# Varying an antibody Fv against ribosome-binding factor A

Target, ribosome-binding factor A from a Marinimicrobia bacterium: MKLKKSKENLRAQLPYKRTQRVGEQIQEILGEIALKYINLSPFGFVTFTSVDLSPDFHLAKVYFSVYQPKKEIQDIERELNRLTKAFKKYMGPELHIRTTPDLQFIFDESMVYHEKIEEVLNSITPRKKNDR

Starting Fv: VH: QVQLVQSGAEVKKPGASVKVSCKAFGYIFTVYAMHWVRQAPGQGLEWVGWILPGSGTTRYAQKFQGRVTMTRDTSISTAYMELSRLRSDDTAVYYCARLPTKRRKSRSSWGQGTMVTVSS VL: DIQMTQSPSSVSASVGDRVTIACQASQYISNMLNWYQQRPGKAPQLLIYAASNLQSGVPSRFSGSGSGTDFTLTINSLQPEDFATYYCQQEFNYPRTFGGGTKLEIK

The two are predicted to dock like this:
């Protein structure tokens, strides 16, 4: 008798922690929220670069960068953290965990943010829309 | 080999300003944050802020906001910290440093320190 | 701000002894904790980053452990050059904050 290996068994062997997988989901969801529901353009071009989720899933530390900032970085960070309730409102229905984590936005001090921005822009395929 | 060389000791009166320099050697100056940390005589370490030399972006501890200005000159790989409206409790050794971060491998270096004495 | 509490504030020990220094964060900081050694009249030097990783060139008698809020630095066989002040530092939030220091003195 032959046992069939599944993708679930291969994923169980990955070095990923559950917090890393959920953190990546949160990063993606927050990016969509910023595109659709919460306008961040007054700050510049804000990108969420990574999420560090606590082991108890109650706090998500959201790193961000800003291309061509329109305000001081400390002010942008403070204003983003005033929006955590709004982000949680949109994020909650998209997550399949018991409690929606609290959010803390922290500026990403990485010097390679230009490369990250170019990668994001190159991956976007523009759609033309006809407005009347 | 990474090296940070700071300007010499300064003696100032209350109300004056001081500007400390930190010249970097042995790495690409614009890639890493430059932190400033101070230590009052016989006391522990206190973070003042950082500058990202590539963009000139800064961040300051709240207690120094409004009195500290961090700048840099990338053409000579030099960071600066200026502290204004000095008081006697600003007497300390001021260090520039590269500190480790989550997103980078451990690469740390400290300047030799600059003693700033504020006395009337 | 995240308060970092070190204990003990000072310790007397002999060459060859094993010493343990504790550092406690006022909130969860993951493994985002660094340890520094400062010899008298010198700048601090990094010993340990990310709670448990030895900096290049640091002797293996130094080790770090912990995660969350409770961290320790251990020196397993003290040498004369180890008599210094030790600081922990969190990199989880701004402002970066340091422990109050632990002075290790020769007995």
């Amino acid at each position: 008798m032959k046992l069939k290996k599944s993708k679930e068994n291969l994923r169980a062997q990955l070095p990923y922690k559950r917090t890393q997988r959920v953190g990546e989901q949160i990063q993606e969801i927050l990016g969509e929220i910023a595109l659709k529901y919460i306008n961040l353009s007054p700050f510049g071009f804000v990108t969420f670069t990574s999420v560090d989720l606590s082991p108890d899933f109650h706090l998500a530390k959201v790193y961000f960068s800003v291309y061509q900032p329109k305000k001081e970085i400390q002010d942008i960070e403070r204003e983003l953290n005033r929006l955590t309730k709004a982000f949680k409102k949109y994020m909650g229905p998209e997550l399949h965990i018991r409690t929606t984590p609290d959010l803390q936005f922290i500026f990403d001090e990485s010097m390679v943010y230009h490369e990250k921005i170019e990668e994001v822009l190159n991956s976007i395929t523009p759609r033309k829309k006809n407005d009347r | 080999q990474v090296q940070l060389v700071q300007s010499g000791a300064e003696v100032k009166k209350p109300g004056a300003s001081v500007k400390v320099s930190c010249k970097a050697f042995g790495y690409i100056f614009t890639v890493y944050a430059m932190h400033w940390v101070r230590q009052a005589p016989g006391q522990g370490l206190e973070w003042v802020g950082w500058i990202l030399p590539g963009s000139g972006t800064t961040r300051y501890a709240q207690k120094f906001q409004g009195r500290v200005t961090m700048t840099r000159d990338t053409s000579i790989s030099t960071a600066y910290m200026e502290l204004s409206r000095l008081r006697s409790d600003d007497t300390a050794v001021y260090y520039c440093a590269r500190l480790p971060t989550k997103r980078r491998k451990s690469r740390s270096s400290w300047g030799q320190g600059t003693m700033v004495t504020v006395s009337s | 701000d995240i308060q970092m509490t070190q204990s003990p504030s000072s310790v007397s020990a002999s060459v060859g002894d094993r010493v343990t220094i504790a550092c406690q964060a006022s909130q969860y900081i993951s493994n985002m904790l660094n340890w520094y050694q400062q010899r008298p009249g010198k700048a601090p030097q990094l010993l340990i980053y990310a709670a448990s990783n030895l900096q290049s060139g640091v002797p293996s008698r130094f080790s770090g452990s912990g995660s969350g809020t409770d961290f320790t630095l251990t020196i397993n066989s003290l040498q004369p050059e180890d008599f210094a002040t030790y600081y922990c530092q969190q990199e989880f939030n701004y402002p970066r904050t340091f422990g109050g220091g632990t002075k290790l003195e020769i007995k």

The site spans strand residues including D52, K61, Q104, I106 and F107, a helix bearing I73, Q74 and E77, and a loop containing the acidic D108 and E109. Target residues have no prefix; H: and L: mark the binder's heavy and light chains, each numbered sequentially.

All structures and binding outcomes here are computed, and none has been measured. Each round mutates the baseline, the best design so far.

## Round 1

H:R59 lies against Q74 and forms a salt bridge with E77, while L:Y28 rests on S54 and P55. Does H:R59→G with L:Y28→N qualify as an improvement?

Prediction: It doesn't; binding goes down. No reliable pose emerges. Glycine cannot keep the salt bridge, though either mutation could be responsible.

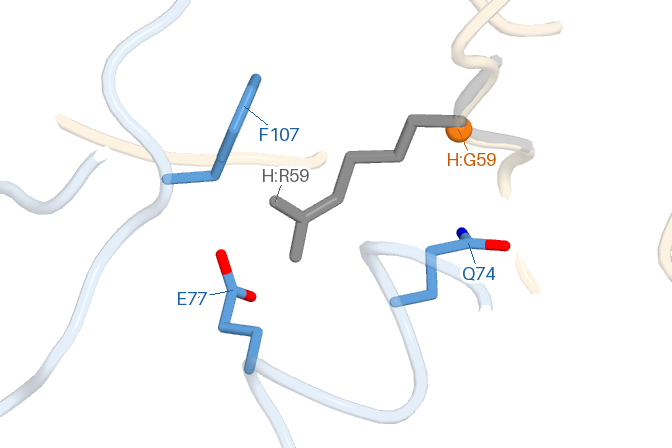
H:R59→G overlaid on the baseline pose, with the old side chain gray, the new residue orange, and target Q74, E77 and F107 blue. Here and below, any dashes link polar atoms that lie close in one sampled model; the text goes by what most predictions agree on, which may be fewer bonds.

## Round 2

H:L52 contacts F107 and M111; L:F92 leans on K61 and makes a backbone hydrogen bond with it. After H:L52→K and L:F92→H, does binding go down?

Prediction: Yes, it goes down. The new contacts are uncertain, but lysine's charge plausibly suits that hydrophobic patch poorly.

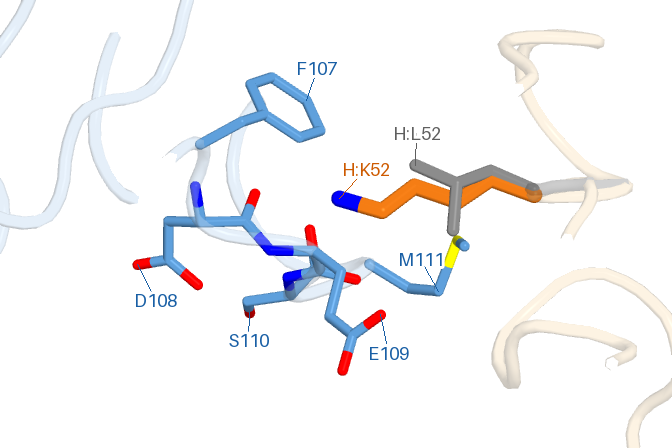
H:L52→K overlaid on the baseline pose, beside F107, E109 and M111.

## Round 3

L:F92 sits against K61, and L:R96 pairs with E109. What verdict describes the effect of L:F92→L with L:R96→N?

Prediction: Decline. The variant cannot be placed with confidence. Neutral asparagine gives up the charge pairing, which may contribute.

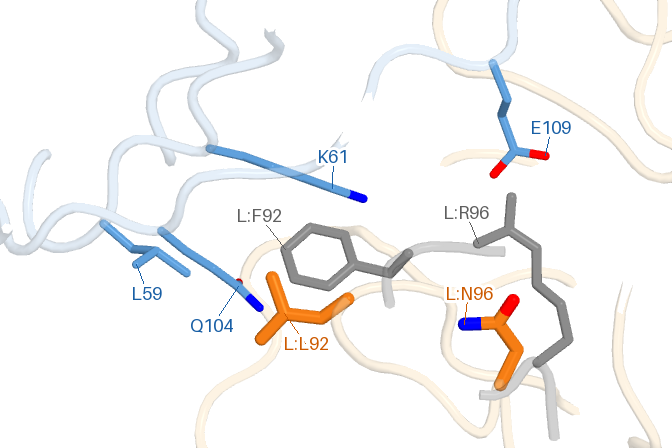
L:F92→L and L:R96→N, with L59, K61, Q104 and E109.

## Round 4

L:N93 hydrogen-bonds to K61 and Q104. Is L:N93→T an upgrade or a downgrade?

Prediction: A downgrade. The geometry is unresolved, but threonine's short, branched side chain probably cannot reproduce the amide's bonds.

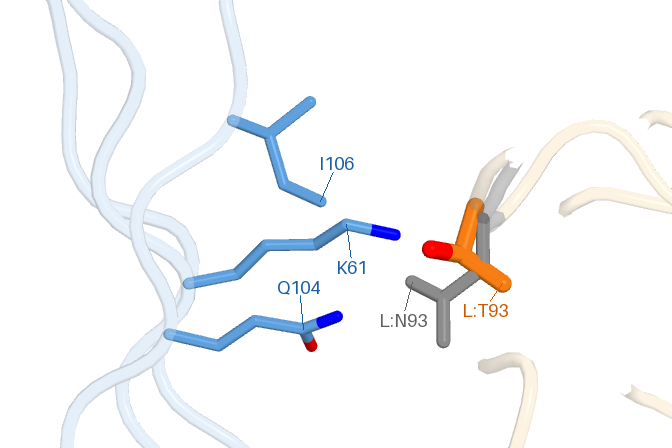
L:N93→T overlaid on the baseline pose, near K61, Q104 and I106.

## Round 5

H:T57 touches I73, and L:F92 touches K61. Are H:T57→I and L:F92→Y likely to make the binder stickier?

Prediction: Yes, far stickier, and both enter the baseline. H:I57 reaches P69 as well as I73, while L:Y92 keeps the K61 contacts and L:Y28 eases off S54. Fuller hydrophobic packing by isoleucine is a plausible reason, although the mutations' shares cannot be separated.

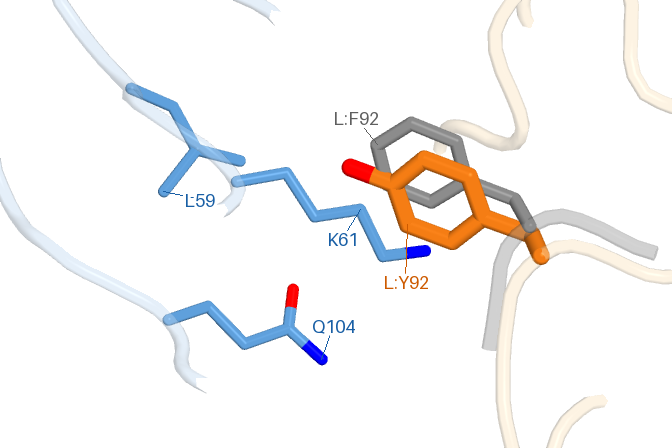
L:F92→Y, with L59, K61 and Q104.

## Round 6

H:V31 only grazes V112, and L:Y92 lies along K61. What do H:V31→D and L:Y92→W do to the interaction?

Prediction: They tighten it, and both are carried forward. L:W92 retains the K61 contacts and extends to L59, while H:D31 brushes V112 and H114. The larger ring may cover more nonpolar surface, but the aspartate could also help.

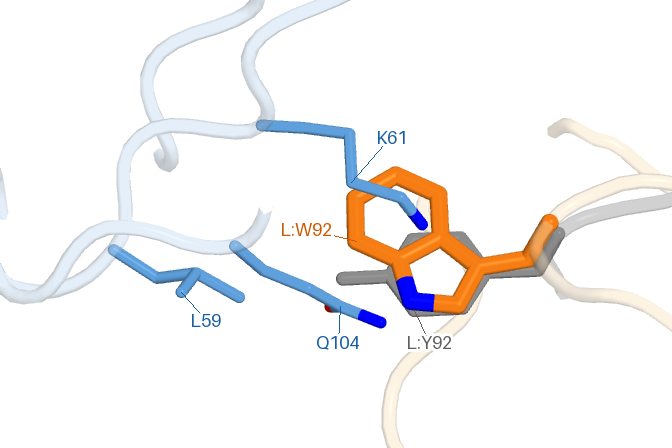
L:Y92→W, with L59, K61 and Q104.

## Round 7

H:H35 hydrogen-bonds to E109, and L:W92 covers L59 and K61. If only improvements are worth keeping, does H:H35→K with L:W92→D qualify?

Prediction: It doesn't; binding falls sharply. H:K35 forms a salt bridge with E109, and L:D92 forms one with K61 plus a hydrogen bond to Y63. However, the L59 contact disappears, and L:D92 approaches the similarly charged D52, which loses its bridge to H:K102. Repulsion and lost packing may outweigh the new pairs.

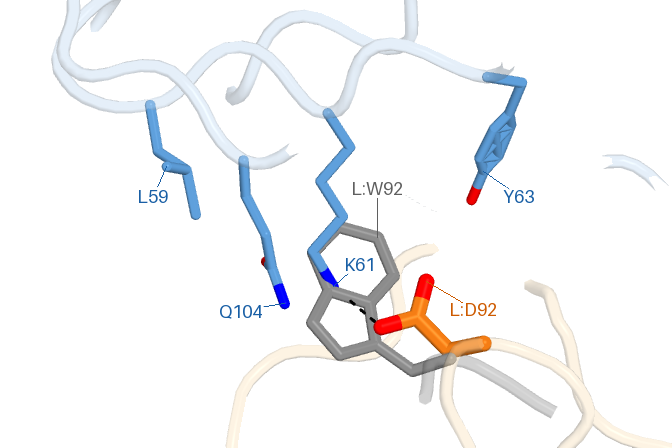
L:W92→D, with L59, K61, Y63 and Q104.

## Round 8

L:Y28 skims S54 and P55, while L:W92 has its packing and its backbone bond to K61. Does binding drop after L:Y28→R and L:W92→P?

Prediction: Yes, steeply. L:R28 gains a backbone hydrogen bond with K61, but L:P92 makes only glancing contacts and L:N93 loses Q104. Proline removes the aromatic surface and probably constrains the CDR-L3 loop.

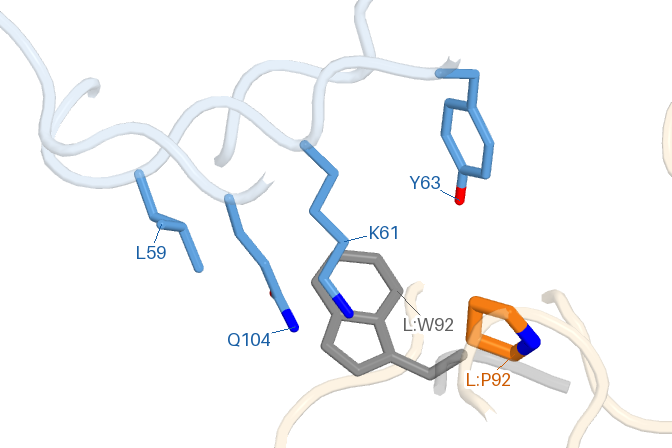
L:W92→P, with L59, K61, Y63 and Q104.

## Round 9

H:T101 rests on E109 and S110; L:Y94 contacts I106 and hydrogen-bonds to E109. What follows from H:T101→P with L:Y94→F?

Prediction: Decline, and a large one. The binder shifts, H:P101 keeps only S110, and L:F94 has no lasting contact. Losing tyrosine's hydrogen-bond donor, stiffening CDR-H3, or both could explain it.

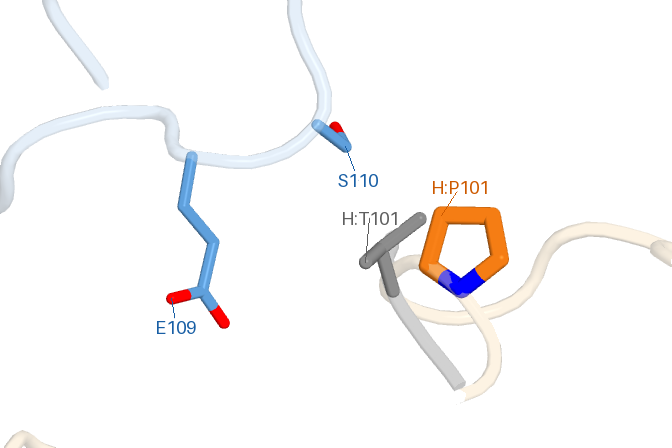
H:T101→P, with E109 and S110.

## Round 10

L:Y94 lies between I106 and its hydrogen-bond partner E109. Is L:Y94→W an upgrade or a downgrade?

Prediction: An upgrade, and it joins the baseline. L:W94 presses against I106 and E109 and hydrogen-bonds to the F107 backbone. H:A33 and H:L52 also close against E109, although H:H35 and H:W50 lose their hydrogen bonds to it. The indole likely suits this spot by combining a broad face with a donor.

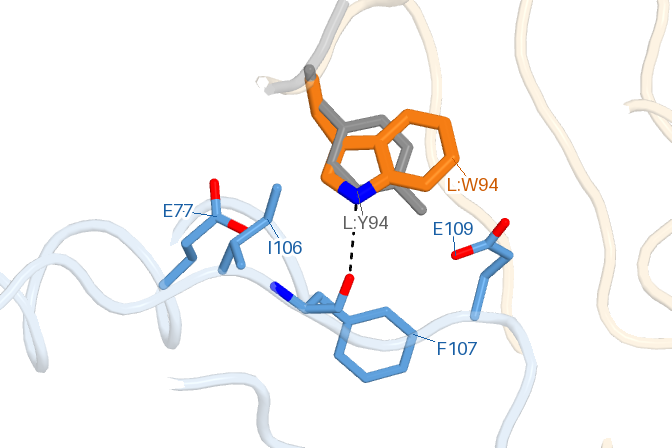
L:Y94→W, with E77, I106, F107 and E109.

## Round 11

H:D31 lightly touches V112 and H114, and L:N93 bonds to K61 and Q104. Would H:D31→V with L:N93→D make the binder stickier?

Prediction: No, likely less sticky. H:V31 just reaches V112, while L:D93 loses those bonds and sits near E77. Replacing an amide with an acid beside another acid is the more apparent liability.

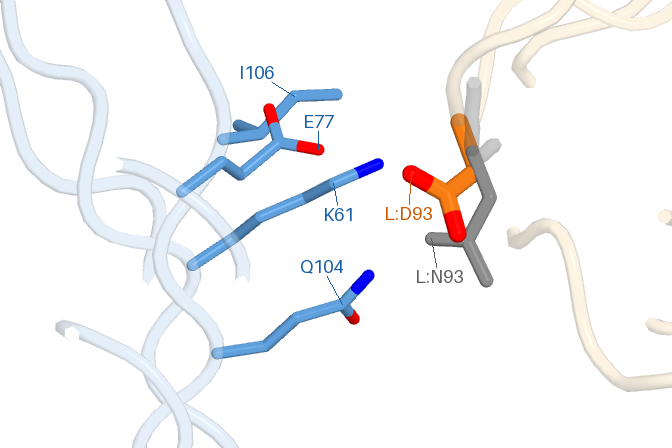
L:N93→D, with K61, E77, Q104 and I106.

## Round 12

H:L52, in CDR-H2, now nestles against F107 and E109. What does H:L52→Q do to the interaction?

Prediction: It loosens it. Glutamine leaves F107 and merely brushes E109, M111 and V112, and a new bond from H:R103 to T49 does not compensate. The position appears to prefer a nonpolar side chain, consistent with round 2.

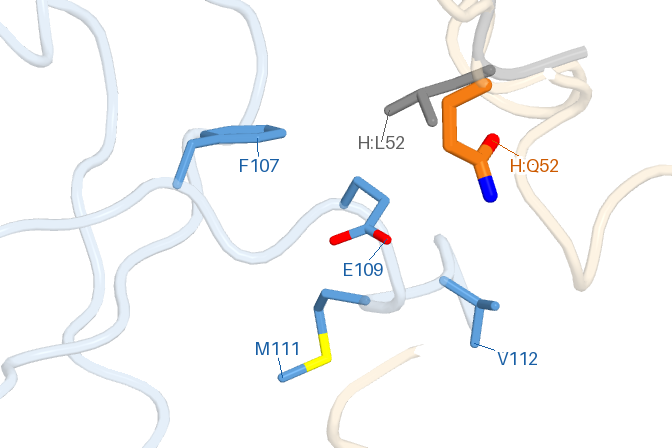
H:L52→Q, with F107, E109, M111 and V112.

## Round 13

H:R59 engages Q74 and E77, and L:N93 links K61 and Q104. Does H:R59→H with L:N93→I earn a place as an improvement?

Prediction: It doesn't; binding goes far down. H:H59 keeps Q74 but trades the E77 salt bridge for a hydrogen bond, and L:I93 hardly engages. The binder moves, and L:R96 loses its bridge to E109. Weakened polar anchors are a likely cause.

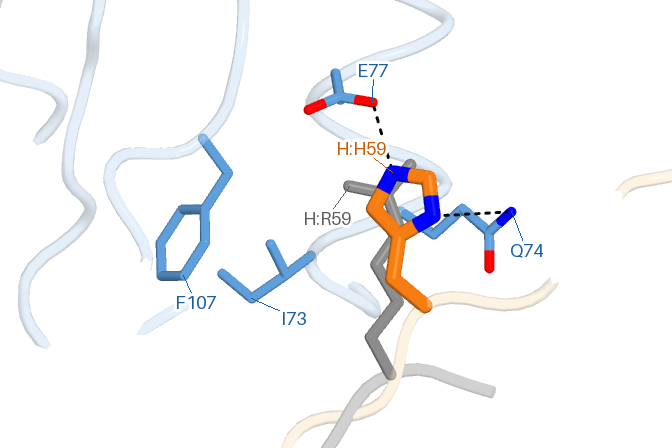
H:R59→H, with I73, Q74, E77 and F107.

## Round 14

H:D31 sits at the rim by V112 and H114, while L:R96 bridges to E109. After H:D31→E and L:R96→Y, does binding go down?

Prediction: Yes, by a lot. H:E31 finds no stable partner, and L:Y96 scarcely meets E109. In the altered pose, L:W92 loses L59 and L:W94 loses its F107 bond. The arginine's charge may help hold CDR-L3 in register.

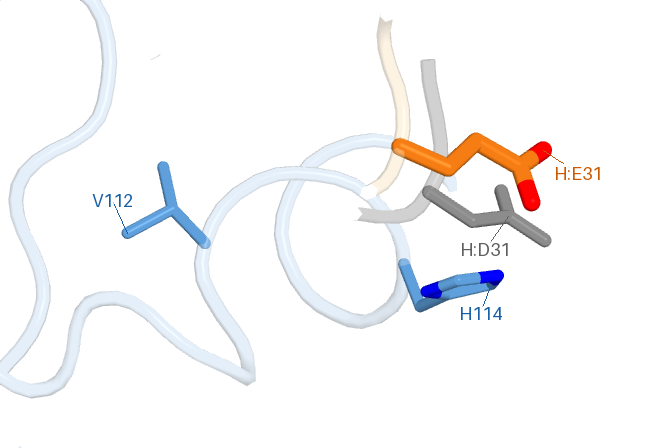
H:D31→E, with V112 and H114.

## Round 15

H:D31 grazes V112 and H114, and H:I57 fits against P69 and I73. Which word sums up H:D31→I with H:I57→R?

Prediction: Decline, a severe one. There is no trustworthy pose to explain it, though a long, charged arginine seems ill suited to that nonpolar patch.

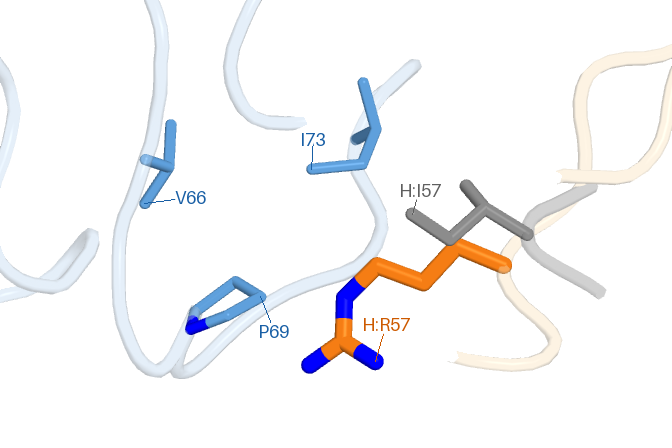
H:I57→R, with V66, P69 and I73.

## Round 16

H:K102 pairs with D52 and lies against Y63; L:R96 pairs with E109. Is H:K102→Y with L:R96→K an upgrade or a downgrade?

Prediction: A major downgrade. The binder repositions, H:Y102 only skims D52, and L:K96 holds no steady contact. Losing both salt bridges probably matters, and lysine's charge may not substitute for arginine's reach and shape.

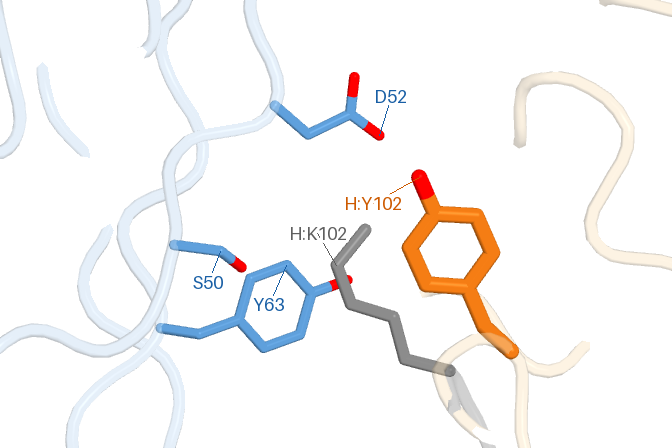
H:K102→Y, with S50, D52 and Y63.

## The best design

The round 10 design is best overall and is predicted to bind far better than the start. It carries H:V31→D, H:T57→I, L:F92→W and L:Y94→W.

Final Fv: VH: QVQLVQSGAEVKKPGASVKVSCKAFGYIFTDYAMHWVRQAPGQGLEWVGWILPGSGITRYAQKFQGRVTMTRDTSISTAYMELSRLRSDDTAVYYCARLPTKRRKSRSSWGQGTMVTVSS VL: DIQMTQSPSSVSASVGDRVTIACQASQYISNMLNWYQQRPGKAPQLLIYAASNLQSGVPSRFSGSGSGTDFTLTINSLQPEDFATYYCQQEWNWPRTFGGGTKLEIK

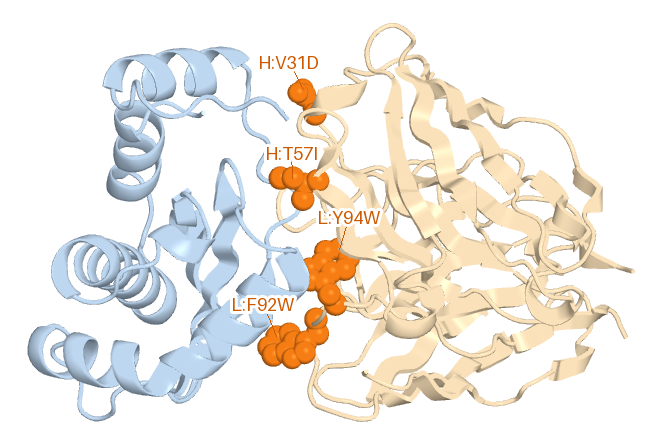
The final complex, with the target pale blue, the binder pale orange, and side chains that differ from the start as orange spheres.

## What does this target want from a binder?

In CDR-L3, the predictions favor a large aromatic at L:92 over L59 and K61, a neutral amide at L:93 for K61 and Q104, and tryptophan at L:94 against I106 and E109. In CDR-H2, they favor nonpolar side chains: leucine at H:52 on F107 and isoleucine at H:57 on P69 and I73.

They also favor keeping basic partners for the target's acids: L:R96 with E109, H:R59 with E77, and H:K102 with D52. Only the preferences at H:52, L:93 and L:94 rest on single mutations. The rest are inferred from pairs, and H:31 touches too little for its role to be clear.

The predictions argue against acids near D52 or E77, polar or charged replacements on the nonpolar patches, and proline at L:92 or H:101. They also caution against trading established packing for a new salt bridge.